# Minibinder variants against AdhR

The target was the HTH-type transcriptional regulator AdhR from Bacillales.

Target sequence: MSLSIKEASEQVGLSAYTIRYYESVGLIPFLLRDENNNRVFDEEALHWLDLLVCLRRTGMPLAKQKQIVELTKKGNYTVKDRIDVLKEHRKELEKKQQELDLAFQKIEAKLACYEDMTQ

Starting binder sequence: MNKKEIDKEILKMFKNLGKGLSAFFKKNYPKLYKKYEGKEGEGIVQSVFIEVAQEEEPDEDADVTKDDIKKLEKMLMKKAKKKMKAKMKELAKQ

Modelled complex:
Amino acid sequence: MSLSIKEASEQVGLSAYTIRYYESVGLIPFLLRDENNNRVFDEEALHWLDLLVCLRRTGMPLAKQKQIVELTKKGNYTVKDRIDVLKEHRKELEKKQQELDLAFQKIEAKLACYEDMTQ
Amino acid sequence: MNKKEIDKEILKMFKNLGKGLSAFFKKNYPKLYKKYEGKEGEGIVQSVFIEVAQEEEPDEDADVTKDDIKKLEKMLMKKAKKKMKAKMKELAKQ
């Protein structure tokens, strides 16, 4: 199953401008083109775009995202290197989750304090 | 313009925007530019553009001229400079 850029945009929640920009800066490996030079998004390209959305929203620096792309272009022998980059990002996500958990605790305590003051 | 010509002009616009925002970064925040020189600084510029590009949708149903694309380029650069200023304030706090 293959999608146009408009269909891919709607499916992954990226504007068509964002998808074109990702391509222009080298973040979409192996993007296919049809006979009329229209972009063709197969399942692999769509899964890749979903990954980029996740990595961006969770704060991975673009240079690291490009590193994963370059490793992917080199072939399957780099899979362990790609795993290492993603494991490093996972550690950053775990730190952010711990920070968020602590923030919730502080906010709940402050809310309880203020709620008592309204009584 | 036809679809091929519009796509070409949009890619050219992104190239111009990248150069312009990098120049703006270097001119207005030289110490931070030096600190984040290279791939990291390139990534900062590109990340600002991804945010701006995500806020805009193409009007694929309209007749699009080169003048329309130039107007879009100016608007996107203005938004990008504003986001860059905010980004630099956060980085300066570190």

All structures and all changes in binding described here were predicted by computation, and none was checked by measurement.

## Helices 1 and 3

Step 1, the replacement D7Y in the binder's helix 1, was predicted to diminish binding. A small acidic side chain became a large aromatic one, but neither design could be placed reliably on the target, so contacts could not explain the result. The starting design remained the template, the design on which the next variant was built.

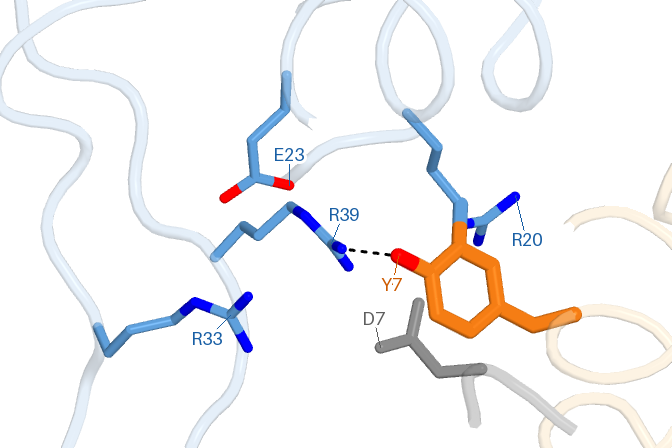
D7Y is shown with the old side chain in gray, the new one in orange, and target residues R20, E23, R33 and R39 in blue. Only one of the repeated predictions is pictured each time, with dashes for its possible hydrogen bonds; the text follows the consensus of the predictions, so the two can differ.

In step 2, K4Q in helix 1 scored level with the template and was not kept. It removed a positive charge while leaving the position polar, and the binder's placement stayed uncertain.

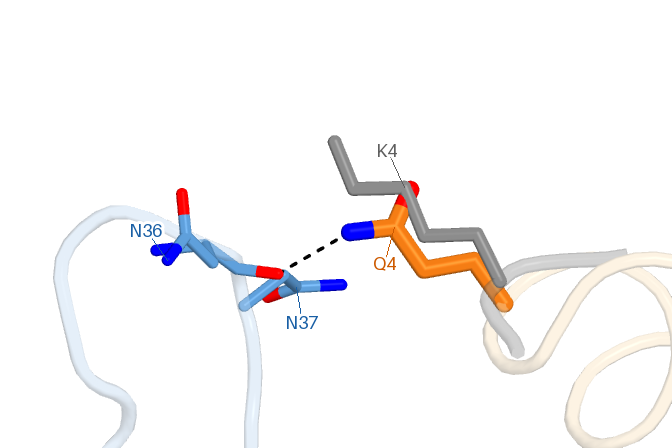
K4Q is shown with target residues N36 and N37.

F14S, further along helix 1, was expected to hurt in step 3. Serine gave up the whole aromatic ring, though without a dependable pose the cost could not be traced to any contact. The template kept F14.

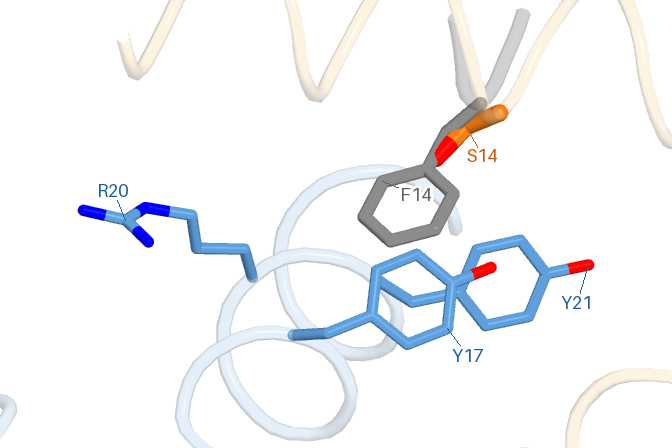
F14S is shown with target residues Y17, R20 and Y21.

Step 4 made A53L in helix 3, which was predicted to boost binding greatly. The binder now adopted a well-defined pose, with L53 resting against the target's Y17, T18 and Y21. Leucine reaches further than alanine, and it probably anchored the binder by covering the nonpolar surfaces of this tyrosine-bearing target helix. This variant became the template.

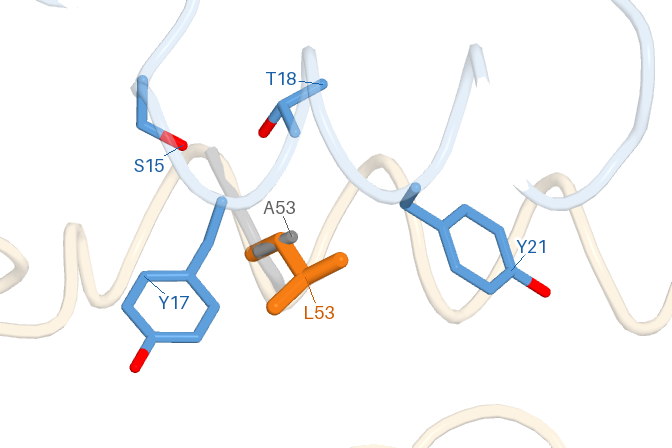
A53L is shown with target residues S15, Y17, T18 and Y21.

## Helix 1 and the loop after helix 3

Step 5 combined F14T+P58Y, in helix 1 and the loop, and scored far below the template. F14 had lain against the target's R20, Y21 and S24, whereas threonine made no lasting contact. P58 had met the target's Y17, and tyrosine kept that contact, reached A16 and R20, and hydrogen-bonded to R20. Elsewhere, binder E56 gained contact with target Y17, but binder Q46 lost its packing against target Y21 and V25 and its hydrogen bond to K66. The loop's gains may have come at the expense of helix 3, although neither replacement could be blamed alone. Both were dropped.

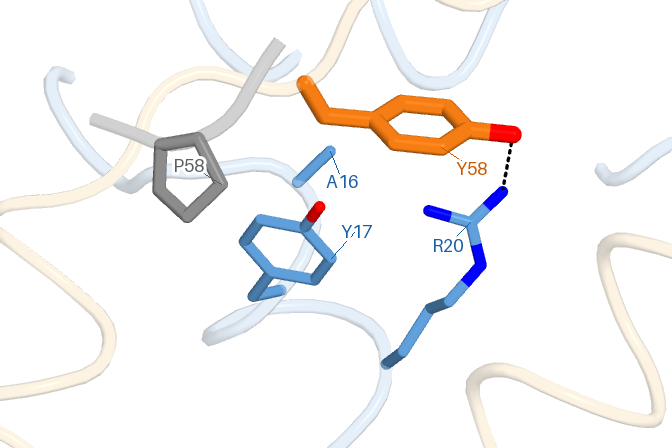
P58Y is shown with target residues A16, Y17 and R20, with the old binder laid onto the new pose.

With K3T in step 6, the design was less likely to bind, by the model. K3, near the start of helix 1, had hydrogen-bonded to N38 in a target loop, and the shorter threonine only grazed N37 and N38. Binder E56 picked up contacts with target S15 and Y17, while binder I10 left target Y17 and binder L53 and Q54 stopped packing against target T18. The cost may have come from this wider shift as much as from the lost hydrogen bond. The template kept K3.

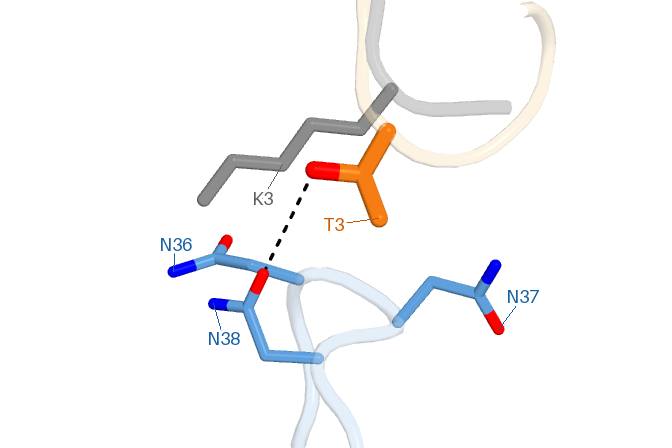
K3T is shown with target residues N36, N37 and N38.

The loop replacement D59F, in step 7, was expected to give a much weaker binder. Aspartate had only brushed the target's Y17, and the new residue made a backbone hydrogen bond to it. Binder E42 gained a salt bridge with target K66 and binder E56 met Y17, but binder I10 and E60 lost their packing against target Y17 and A16, respectively. A bulky nonpolar ring may have disturbed this acidic loop, though the contacts did not clearly account for so large a drop. The variant was set aside.

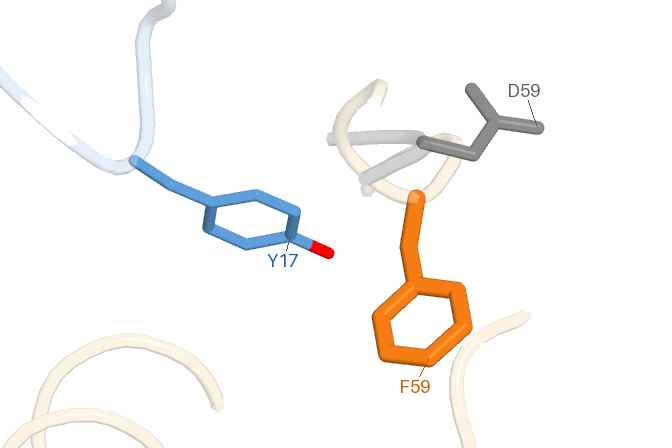
D59F is shown with target residue Y17.

Step 8 tried E60F at the next loop position, and it was predicted to diminish binding sharply. Glutamate had sat against the target's A16. The phenylalanine lay against Y17 instead, and binder L53 lost contact with target T18. An aromatic ring here seemed a poor substitute for an acid, perhaps because it altered how L53 was seated. The template was unchanged.

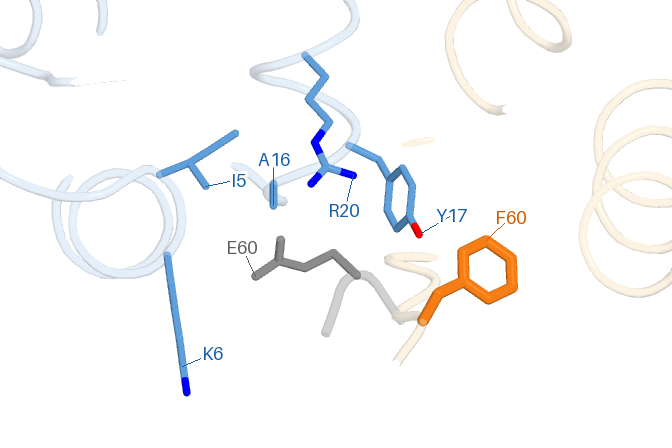
E60F is shown with target residues I5, K6, A16, Y17 and R20.

## Around the target's arginines

In step 9, F14Q in helix 1 left predicted binding about the same. The ring's packing against target R20, Y21 and S24 gave way to glancing contacts with Y17, R20 and Y21. Among other shifts, binder L11 settled against target R20 and binder E56 against target Y17, while binder K3, D7 and Q46 lost interactions with target N38, R33 and Y21, respectively. The ring therefore appeared dispensable here, and glutamine's length may have suited the site better than serine's had in the starting design. With no gain, F14 stayed.

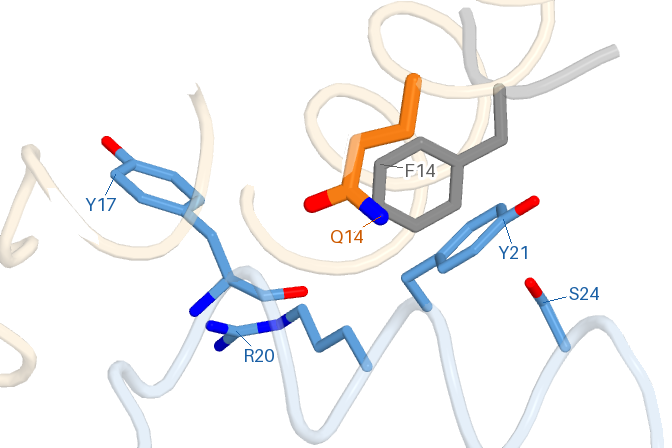
F14Q is shown with target residues Y17, R20, Y21 and S24.

I10K, a helical turn away, scored about even with the template in step 10. Isoleucine had packed against the target's Y17 and R20. Lysine retained the Y17 contact but brought a positive charge close to R20, and binder D7 lost its salt bridges to target R33 and R39. New contacts from binder F14 and D63 to target Y17, and from binder E60 to target R20, may have compensated. The replacement was not carried forward.

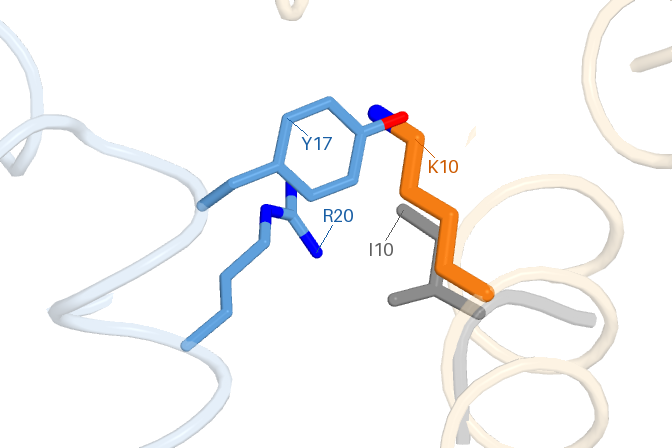
I10K is shown with target residues Y17 and R20.

Step 11, D7T in helix 1, was expected to hurt badly. Aspartate had formed salt bridges with the target's R20, R33 and R39, and with threonine the binder could no longer be placed reliably. Together with D7Y, this suggested that the position needed a negative charge facing the arginines. R20 was plausibly the main partner, since step 10 had shed the other bridges without a net cost. D7 was retained.

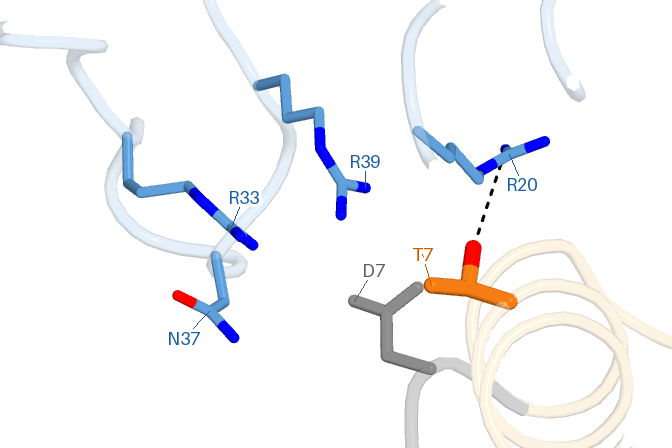
D7T is shown with target residues R20, R33, N37 and R39.

Step 12 paired I6K+E51D, in helices 1 and 3, and the result was expected to be a stronger binder. I6 had made no stable contact, and the new lysine sat near the like charge of target R20. E51 had scarcely reached the target's R56, whereas the shorter aspartate formed a salt bridge with it. In the loop, binder E60 and D61 gained packing against the target's I5 and K6, respectively. The bridge and loop contacts were plausible sources of the gain, but neither replacement was tested alone. Both entered the template.

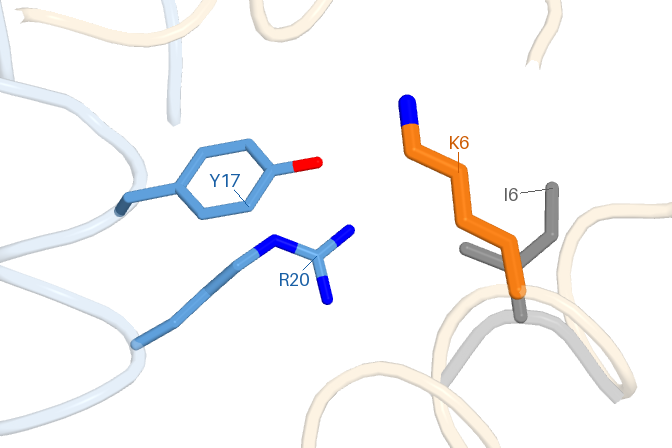
I6K is shown with target residues Y17 and R20.

The loop pair D59A+E60R scored below this template in step 13. D59 had lightly touched target Y17, while E60 had packed against target I5 and A16 and formed a salt bridge with R20. Neither new residue held a steady contact. Binder D61 also lost its packing and salt bridge with target K6, and binder Q54 its packing against target T18. Making the loop less negative probably suited this basic surface poorly, though the two effects could not be separated. Neither replacement was kept.

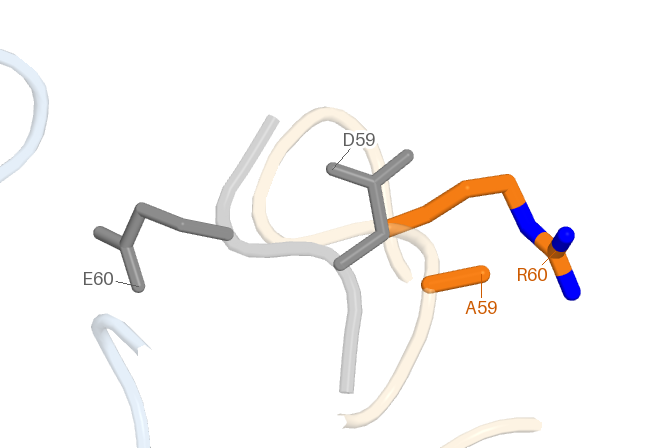
D59A+E60R is shown with the old binder laid onto the new pose and no target residue close enough to be drawn.

## Helix 3 and the start of helix 1

Step 14, K6Q+Q46I, made the design far less likely to bind, by the model. Glutamine at binder position 6 removed the like charge beside target R20 and only skimmed that residue. In helix 3, Q46 had packed against target Y21, V25 and L62 while hydrogen-bonding to K66, and isoleucine preserved only the packing. Binder E42 gained a salt bridge to target K66 and binder S47 hydrogen-bonded to target R56, but binder D61 stopped packing against target K6. Either replacement could have contributed, and the template took neither.

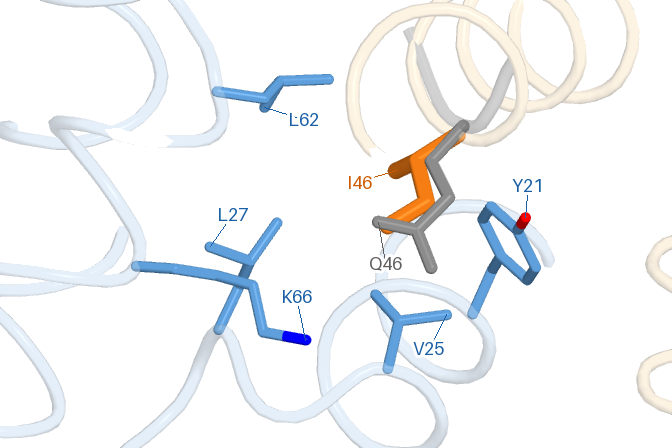
Q46I is shown with target residues Y21, V25, L27, L62 and K66.

Q46L, made alone in step 15, was predicted to diminish binding. Leucine still lay against the target's Y21 and V25 but lost L62 and the hydrogen bond to K66. Both nonpolar replacements at this position lacked that bond, suggesting that glutamine's polar tip was useful at the edge of the hydrophobic patch. Q46 stayed.

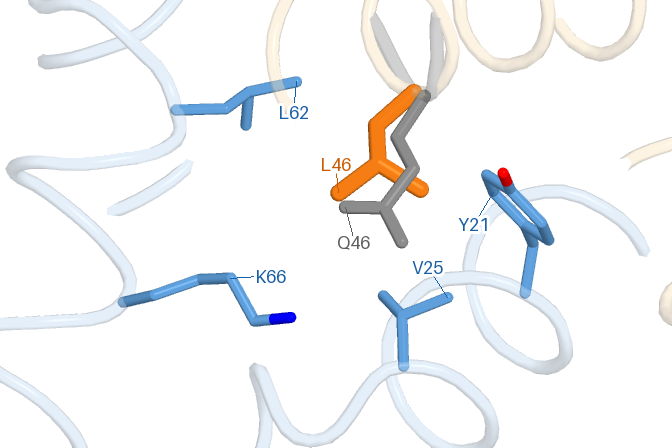
Q46L is shown with target residues Y21, V25, L62 and K66.

In step 16, F49I in helix 3 was expected to help. Both side chains packed against the target's Y21, so the contacts did not explain the gain. The smaller, branched isoleucine may simply have fitted more comfortably beside the tyrosine ring. F49I joined the template.

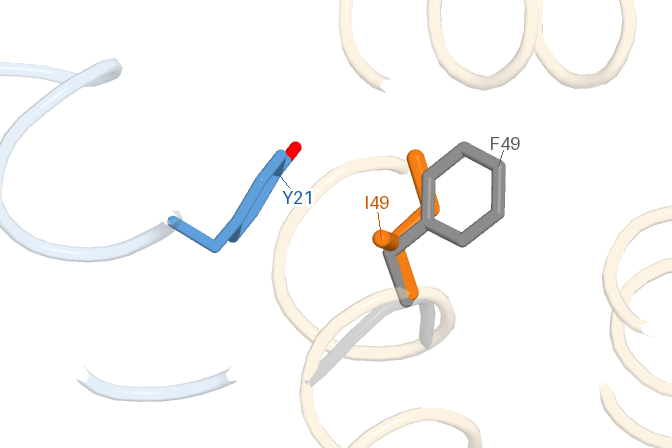
F49I is shown with target residue Y21.

Step 17, K3T+E42D in helices 1 and 3, scored about the same as the template. K3 had hydrogen-bonded to the backbone of target N36 and N37, and had both bonded to and packed against N38. Threonine only packed against N37. At binder position 42, shortening the acid removed a faint contact with target K66. K3T alone had been expected to hurt in step 6, so its effect apparently depended on the rest of the sequence. The pair was not adopted.

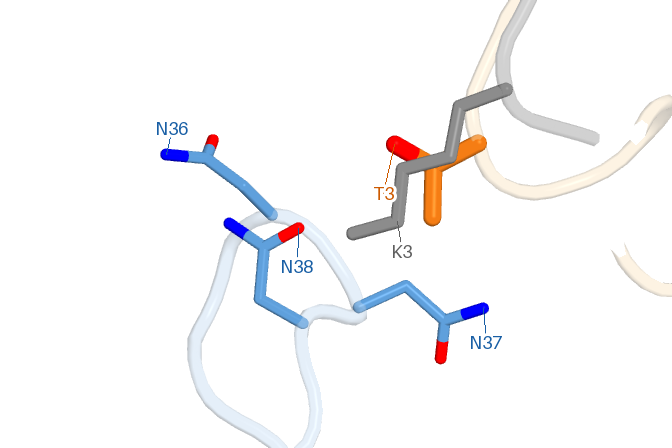
K3T is shown with target residues N36, N37 and N38.

## The whole interface

The best design was that of step 16, carrying I6K+F49I+E51D+A53L. It scored far above the start, and its interface was predicted with confidence.

Best binder sequence: MNKKEKDKEILKMFKNLGKGLSAFFKKNYPKLYKKYEGKEGEGIVQSVIIDVLQEEEPDEDADVTKDDIKKLEKMLMKKAKKKMKAKMKELAKQ

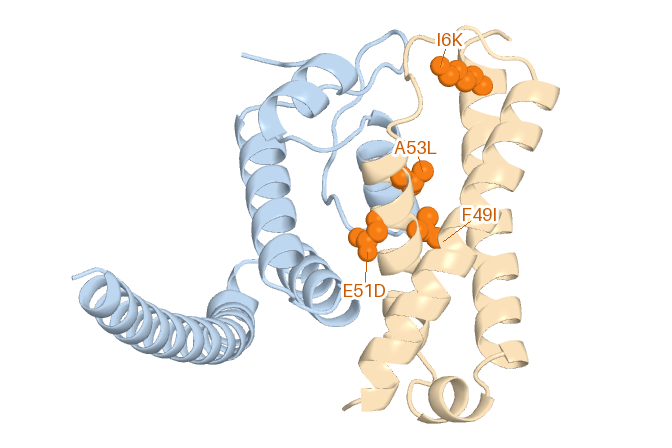
The whole complex is shown with the target in pale blue, the binder in pale orange, and side chains that differ from the start as orange spheres.

The predictions favored a nonpolar center covering the target's Y17 and Y21. Leucine at binder position 53 gave the largest gain, and isoleucine was preferred to phenylalanine at 49. Binder I10, M13, F14, I50 and P58 added to this cover, although position 10 tolerated lysine and 14 tolerated glutamine.

Around that center, the predictions favored acids facing the target's basic residues: binder D7 and E60 toward R20, D51 toward R56, and D61 toward K6. The evidence was strongest for D7, while D51 was tested only alongside I6K and D61 was never varied. Glutamine was preferred at binder position 46, where it could both pack and hydrogen-bond to target K66. Binder Q54 supplied hydrogen bonds around target S15 and T18, and binder K3 reached the target's asparagine loop, with a benefit that appeared to depend on context.

The changes to avoid, by the model, were removing the acid at binder position 7, putting phenylalanine at 59 or 60, stripping that loop of acidic side chains, and making position 46 purely nonpolar.